The binder covered a stretch of beta sheet, a neighboring helix and the nearby loops on the ribonuclease P protein component from Cytophagaceae. This surface mixed hydrophobic side chains with many lysines and arginines.

The target sequence was: MDQRLRKTERLKSKKVIDQLFARNGKDILALFSYPLKVNALAGASTALPQVMVSVSKRNFKRAVDRNLLKRRLREAYRLHKEILLTNDQWPASIAIVYVAKDILPFADIEKKMKFMLKQLGKASNSASASITREE

The starting design, a 64-residue minibinder, was: QEEEEEEEEKFLLKAFKKLEEIKKKLGGKPTGKPLMEAENNDYVYEFYIDKDGEPLIPRRPKKQ

Predicted complex (target, then binder):
């Protein structure tokens, strides 16, 4: 599998990003397991997902540190996105948020990225799992 | 916004520490139901030990 994260896999749409983090957003899958928080638009997509990574300026004042963490998040996703993409369907849009206060080793981030991609795949392939379809 | 995200992050970090402590007491055994729940004005957070033995906290909206 091509391990590059292509431009078409980068989530840039402000509208979609706003949906992923909206307080009253509908059809959002939201999962947490330290150090990762994952928000995804629930849906049945088979196209390559669009993904953003986020590291807060509040938690990391230096751009060097934020860029290092973003690189680690993107690298872990690139290496293991197949975990999600070997399911029958998956979310079209995903936000991955790093919430730890420390710069964790790549191995720790990678381990949890694999776990969260697996959980996201499970949630996307269970009709009743984690999102109410009623309003 | 940023304040809401900051508050949620603080909550989740604290909750995850508690979930890790409970996991140790239970020997890492998964359950078929949440070990506990917490909520704020908008959401319910369910606290699991998943089948893989890792802690997981799904968030779901409160019913409208």
């Amino acid at each position: 599998m091509d391990q590059r994260l292509r431009k078409t896999e980068r989530l840039k749409s402000k509208k979609v990003i706003d949906q992923l983090f909206a307080r009253n957003g509908k059809d959002i899958l939201a999962l947490f397991s330290y150090p990762l928080k994952v928000n995804a638009l629930a849906g049945a997509s088979t196209a390559l997902p669009q993904v953003m990574v986020s590291v807060s300026k509040r938690n990391f004042k230096r751009a060097v540190d934020r860029n290092l963490l973003k690189r680690r998040l993107r690298e872990a996703y690139r290496l293991h996105k197949e975990i999600l993409l070997t399911n029958d369907q998956w979310p079209a849009s995903i936000a991955i948020v790093y919430v730890a206060k420390d710069i964790l080793p790549f191995a720790d981030i990678e381990k949890k990225m694999k776990f969260m991609l697996k959980q996201l795949g499970k949630a996307s392939n269970s009709a009743s799992a984690s999102i109410t379809r009623e309003e | 916004q940023e304040e809401e995200e900051e508050e949620e992050e603080k909550f989740l970090l604290k909750a995850f520490k508690k979930l890790e402590e409970i996991k140790k007491k239970l020997g890492g055994k998964p359950t078929g139901k949440p070990l506990m729940e917490a909520e704020n004005n908008d959401y319910v957070y369910e606290f699991y030990i998943d089948k893989d033995g890792e802690p997981l906290i799904p968030r779901r909206p409160k019913k409208q």

At the outset, the binder's first helix lay across target F32, Y34 and V99, while its third strand paired with the target backbone at A30 and F32. All structures and binding changes here were computed by a predictive model, with nothing measured at the bench. Each mutant was built from the running best and compared with it.

## Mutant 1

The first swaps in the binder were E to Y at position 9, F to V at position 16 and P to D at position 55. Predicted affinity fell sharply.

In the helix, Y9 still touched target V99 but gave up a salt bridge to target R58 and a hydrogen bond to N59. Where F16 had covered target F32, S33 and Y34, the smaller valine reached only F32. Position 55 kept its backbone hydrogen bond, so the helix losses seemed the likelier cause.

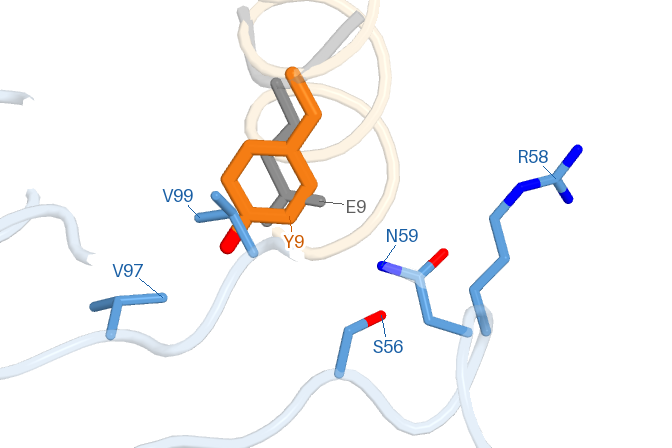
E to Y at position 9, with the old side chain gray, the new one orange, and target residues including R58, N59 and V99 blue. Each close-up shows one of several predicted models, with close polar atoms joined by dashes; some don't hold up in repeat predictions, and the text doesn't count them.

## Mutant 2

Two swaps came in the third strand, P to I at position 58 and P to A at position 61. Predicted affinity rose, and this became the running best.

I58 lay against target L31, as proline had, and A61 now grazed target G25 and K26. Proline restricts the backbone and lacks an amide hydrogen, so removing it may have helped the strand pair, though neither swap was tested alone.

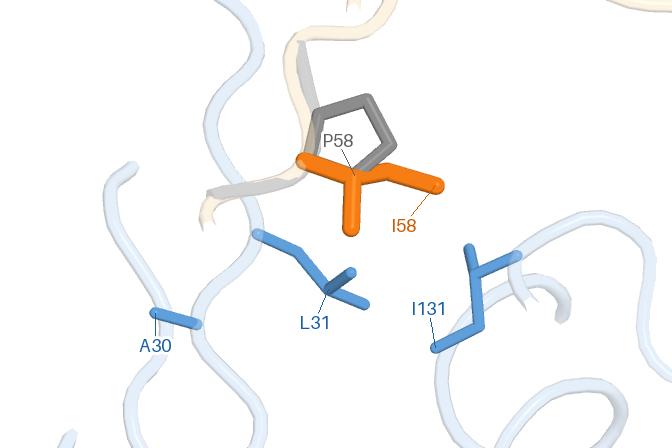
P to I at position 58, beside target A30, L31 and I131.

## Mutant 3

With Y to I at position 48 and I to T at position 58, predicted affinity was about the same, and neither swap was kept.

Position 48, in the second strand, had no lasting target contact either way. T58, beta-branched like isoleucine, preserved the packing against target L31.

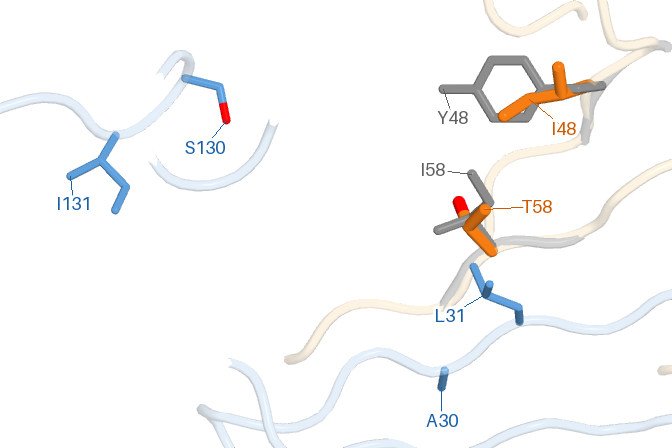
I to T at position 58 and Y to I at position 48, with target A30, L31 and I131.

## Mutant 4

Next came Q to N at position 1, F to H at position 16 and D to E at position 50. Predicted affinity held roughly level, so the running best stood.

N1 lost a hydrogen bond to the backbone of target F21, while H16 added one to that of target Y34. E50 gained a salt bridge to target K122, but binder D52 lost its bridge to target K118. These changes may have offset one another.

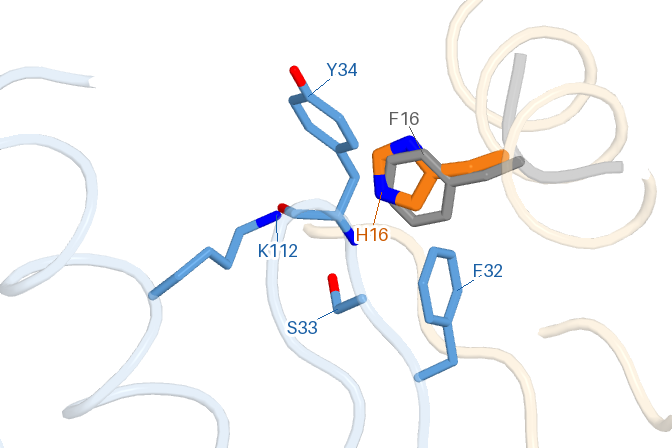
F to H at position 16, against target F32, S33 and Y34.

## Mutant 5

Pairing G to K at position 27 with D to E at position 50 was expected to reduce affinity.

The same trade of salt bridges appeared, and loop position 27 made no steady contact before or after. Perhaps the loop needed glycine's flexibility, but the contacts did not explain the drop.

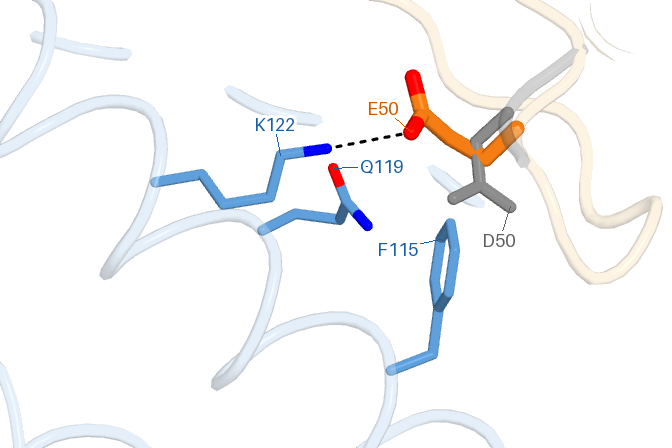
D to E at position 50, near target F115, Q119 and K122.

## Mutant 6

This mutant combined Q to N at position 1, E to I at position 9 and E to K at position 39. It was expected to be a stronger binder and became the running best.

I9 gave up the hydrogen bond to target N59 but offered target V99 a hydrophobic partner. Elsewhere, binder E5 gained a salt bridge to target K37, L13 reached target F32, and L56 reached target L31. N1 only brushed the target and K39 had no stable contact, so a better-seated helix was a plausible explanation.

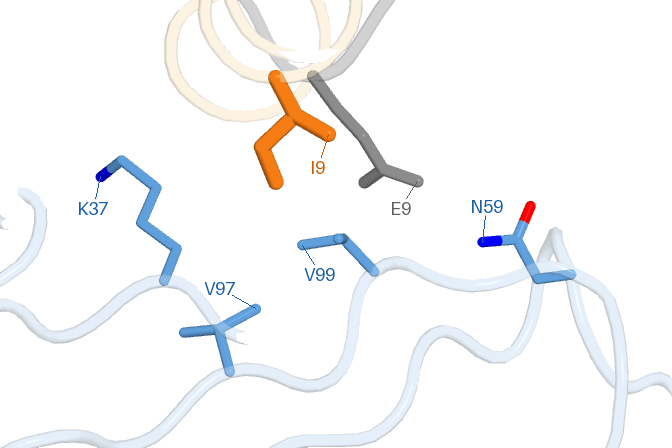
E to I at position 9, among target K37, N59, V97 and V99.

## Mutant 7

After F to H at position 16 and K to E at position 63, predicted affinity was lower.

H16 retained the ring's contacts and again bonded to the target backbone. In the binder's tail, K63 had paired with the backbone of target R133 and formed a salt bridge with target E134. E63 did neither, possibly because the two glutamates repelled each other.

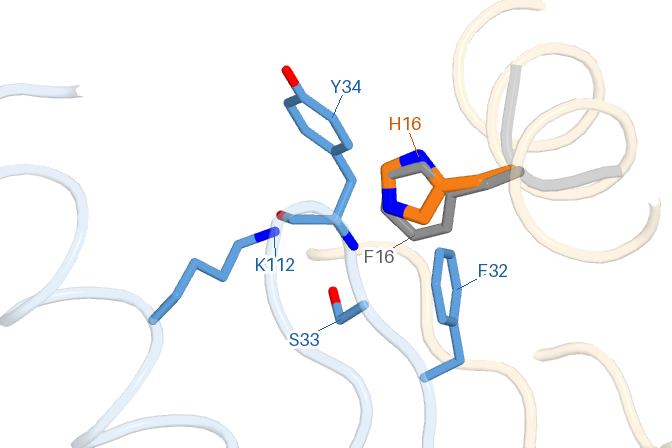
F to H at position 16, with target F32, Y34 and K112.

## Mutant 8

The swaps were E to W at position 37 and R to Y at position 59. Predicted affinity fell.

Y59 replaced a like-charge encounter with target K37 by a hydrogen bond, which looked helpful. However, W37 in the first strand lost glutamate's salt bridge to target R133 and found no new partner, which may have mattered more.

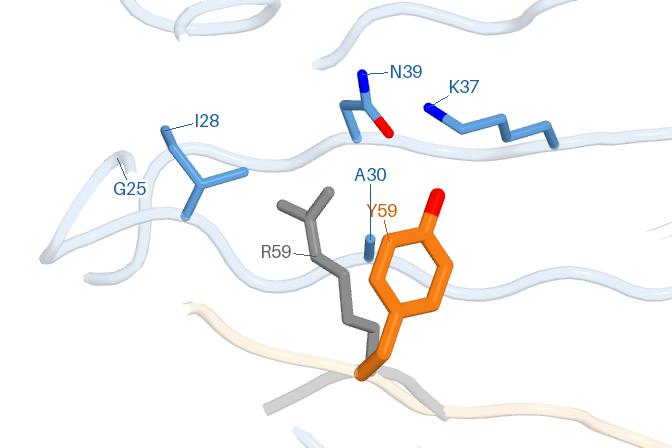
R to Y at position 59, near target A30, K37 and N39.

## Mutant 9

Here N to E at position 1 joined E to Q at position 8 and I to Y at position 58. Predicted affinity was far lower.

Neutral Q8 could not keep the salt bridge to target K37, and E1 made no lasting contact. Y58 leaned on target L29 and L31, while binder L56 lost touch with L31. Both lost charge and added bulk were suspects.

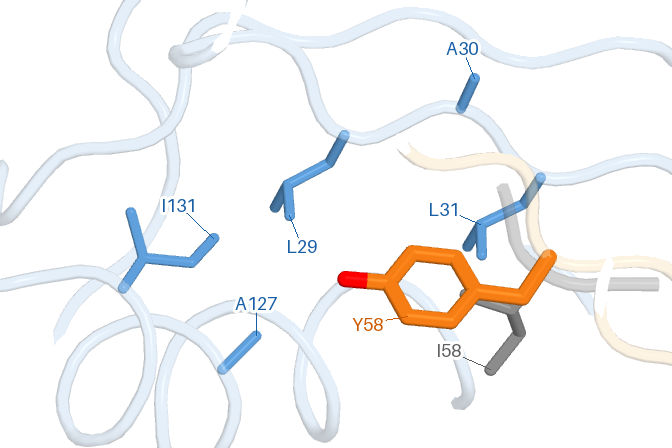
I to Y at position 58, beside target L29, A30 and L31.

## Mutant 10

With I to Y at position 57 and R to Y at position 59, the design was expected to be a much weaker binder.

Both tyrosines maintained the backbone pairing and packing with target F32 and A30, and Y59 also reached target L31. The contacts offered no clear reason for so large a fall.

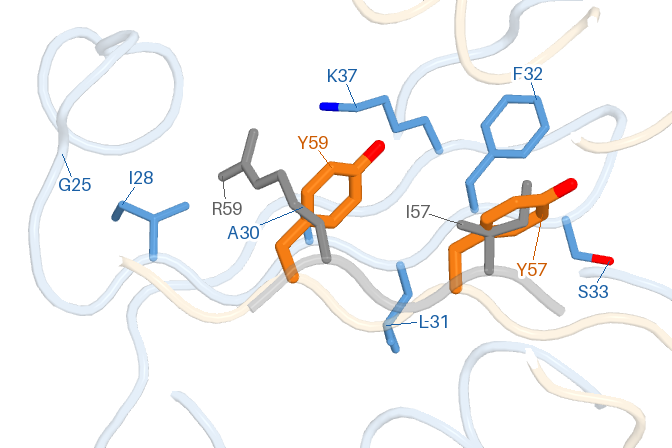
I to Y at position 57 and R to Y at position 59, along target A30, L31 and F32.

## Mutant 11

This mutant carried N to Q at position 1, F to H at position 16 and I to A at position 58. Predicted affinity fell.

Q1 lost asparagine's light contacts, and H16 behaved as before. A58, like isoleucine, only skimmed the target, while binder L56 slipped off target L31. Alanine's lower preference for strands may have contributed.

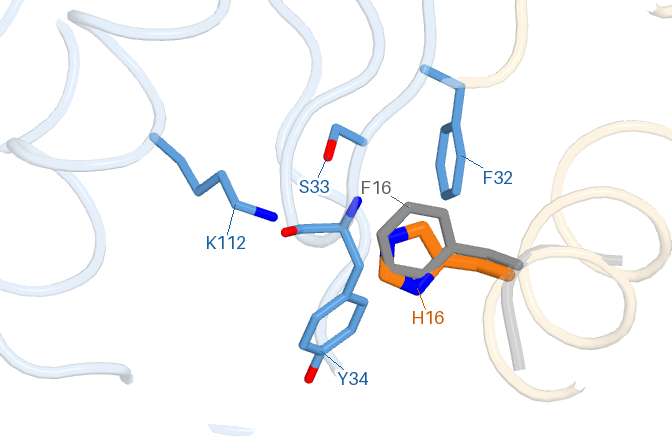
F to H at position 16, facing target F32, S33 and Y34.

## Mutant 12

Together, L to I at position 12, E to Y at position 54 and K to Y at position 63 were expected to reduce affinity greatly.

I12 held target F32 but lost target K37. Y54 rested against target K111 and K112, where glutamate had made salt bridges, and Y63 let go of target R133 and E134. Aromatic rings appeared to be poor substitutes for these charges.

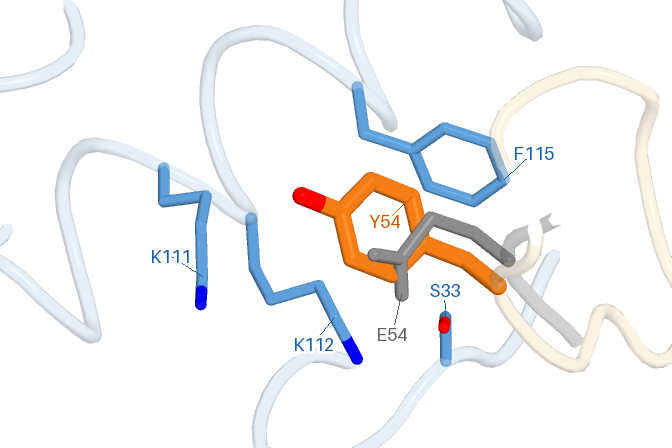
E to Y at position 54, by target K111, K112 and F115.

## Mutant 13

With just N to Q at position 1 and F to H at position 16, predicted affinity was lower.

Position 1 made only glancing contact either way, which pointed toward H16. Despite histidine's extra hydrogen bond, target F32 and Y34 may prefer the more hydrophobic phenylalanine. If so, the accompanying swaps masked that cost in mutant 4.

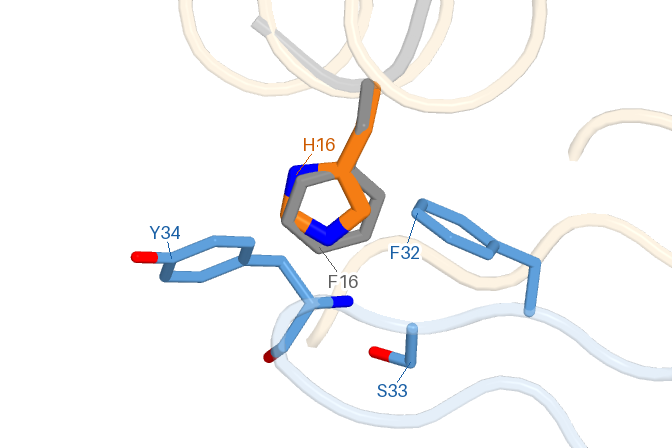
F to H at position 16, next to target F32, S33 and Y34.

## Mutant 14

Two reversions, I to E at position 9 and I to P at position 58, accompanied A to V at position 61. Predicted affinity fell steeply.

The binder could not be placed reliably, so its new contacts were unknown. In the running best, I9 had touched target V99, and A61 had paired with the backbone of target I131 and R133. The swaps may have disturbed both helix and strand.

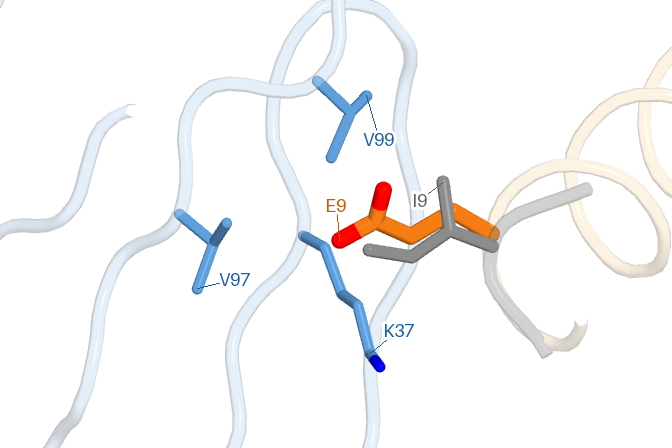
I to E at position 9, with target K37, V97 and V99.

## Mutant 15

The swaps were E to W at position 37, R to E at position 59 and A to Q at position 61. Predicted affinity was much lower.

W37 again forfeited the bridge to target R133. E59 kept its backbone pairing but formed no bridge to target K37. Q61 contacted target N24 and G25 instead of pairing with target I131 and R133, suggesting that a longer side chain fitted poorly there.

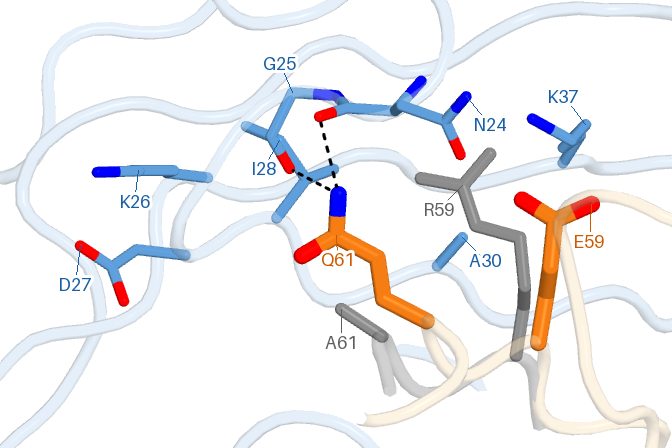
A to Q at position 61 and R to E at position 59, near target N24, G25, A30 and K37.

## Mutant 16

Combining I to W at position 9 with D to W at position 52 was expected to give a far weaker binder.

W9 added contact with target K101 and a hydrogen bond to the backbone of target V99, but binder E5 and L12 both lost target K37, as though the large ring had shifted the helix. In a loop, W52 still touched target K118 but without the salt bridge.

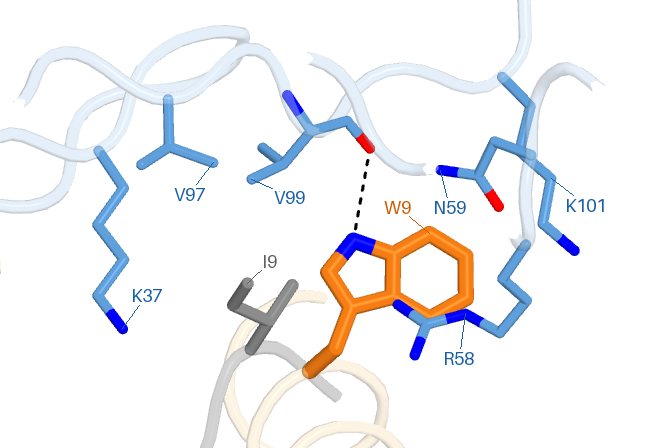
I to W at position 9, among target K37, V99 and K101.

## What the target wanted

The overall best was mutant 6, with higher predicted affinity than the start. It carried N1, I9 and K39, plus I58 and A61 from mutant 2.

Its sequence was: NEEEEEEEIKFLLKAFKKLEEIKKKLGGKPTGKPLMEAKNNDYVYEFYIDKDGEPLIIRRAKKQ

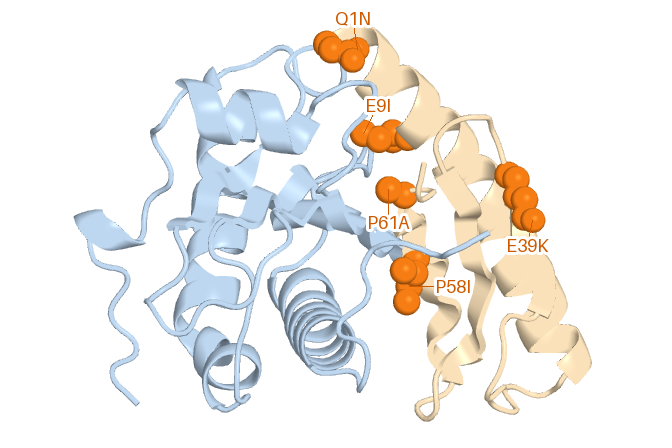
The final complex, with the target pale blue, the binder pale orange and the side chains that differ from the start as orange spheres.

Because swaps always came in groups, the lessons for single positions remained inferences. The predictions favored a hydrophobic helix face, with binder I9 on target V99 and binder L12, L13 and F16 around target F32 and Y34. They also favored a third strand paired with the target backbone through positions 57, 59 and 61, carrying hydrophobic L56 and I57, a beta-branched residue at 58 and a small alanine at 61.

Around that core, they favored complementary charges: binder E5 and E8 for target K37, binder E37 for target R133, binder D50, D52 and E54 for the target helix's lysines, and binder K63 for target E134. They argued against removing those charges, putting proline at 58 or 61, replacing F16 with valine or histidine, and adding bulky aromatics at 9 or 57 through 59.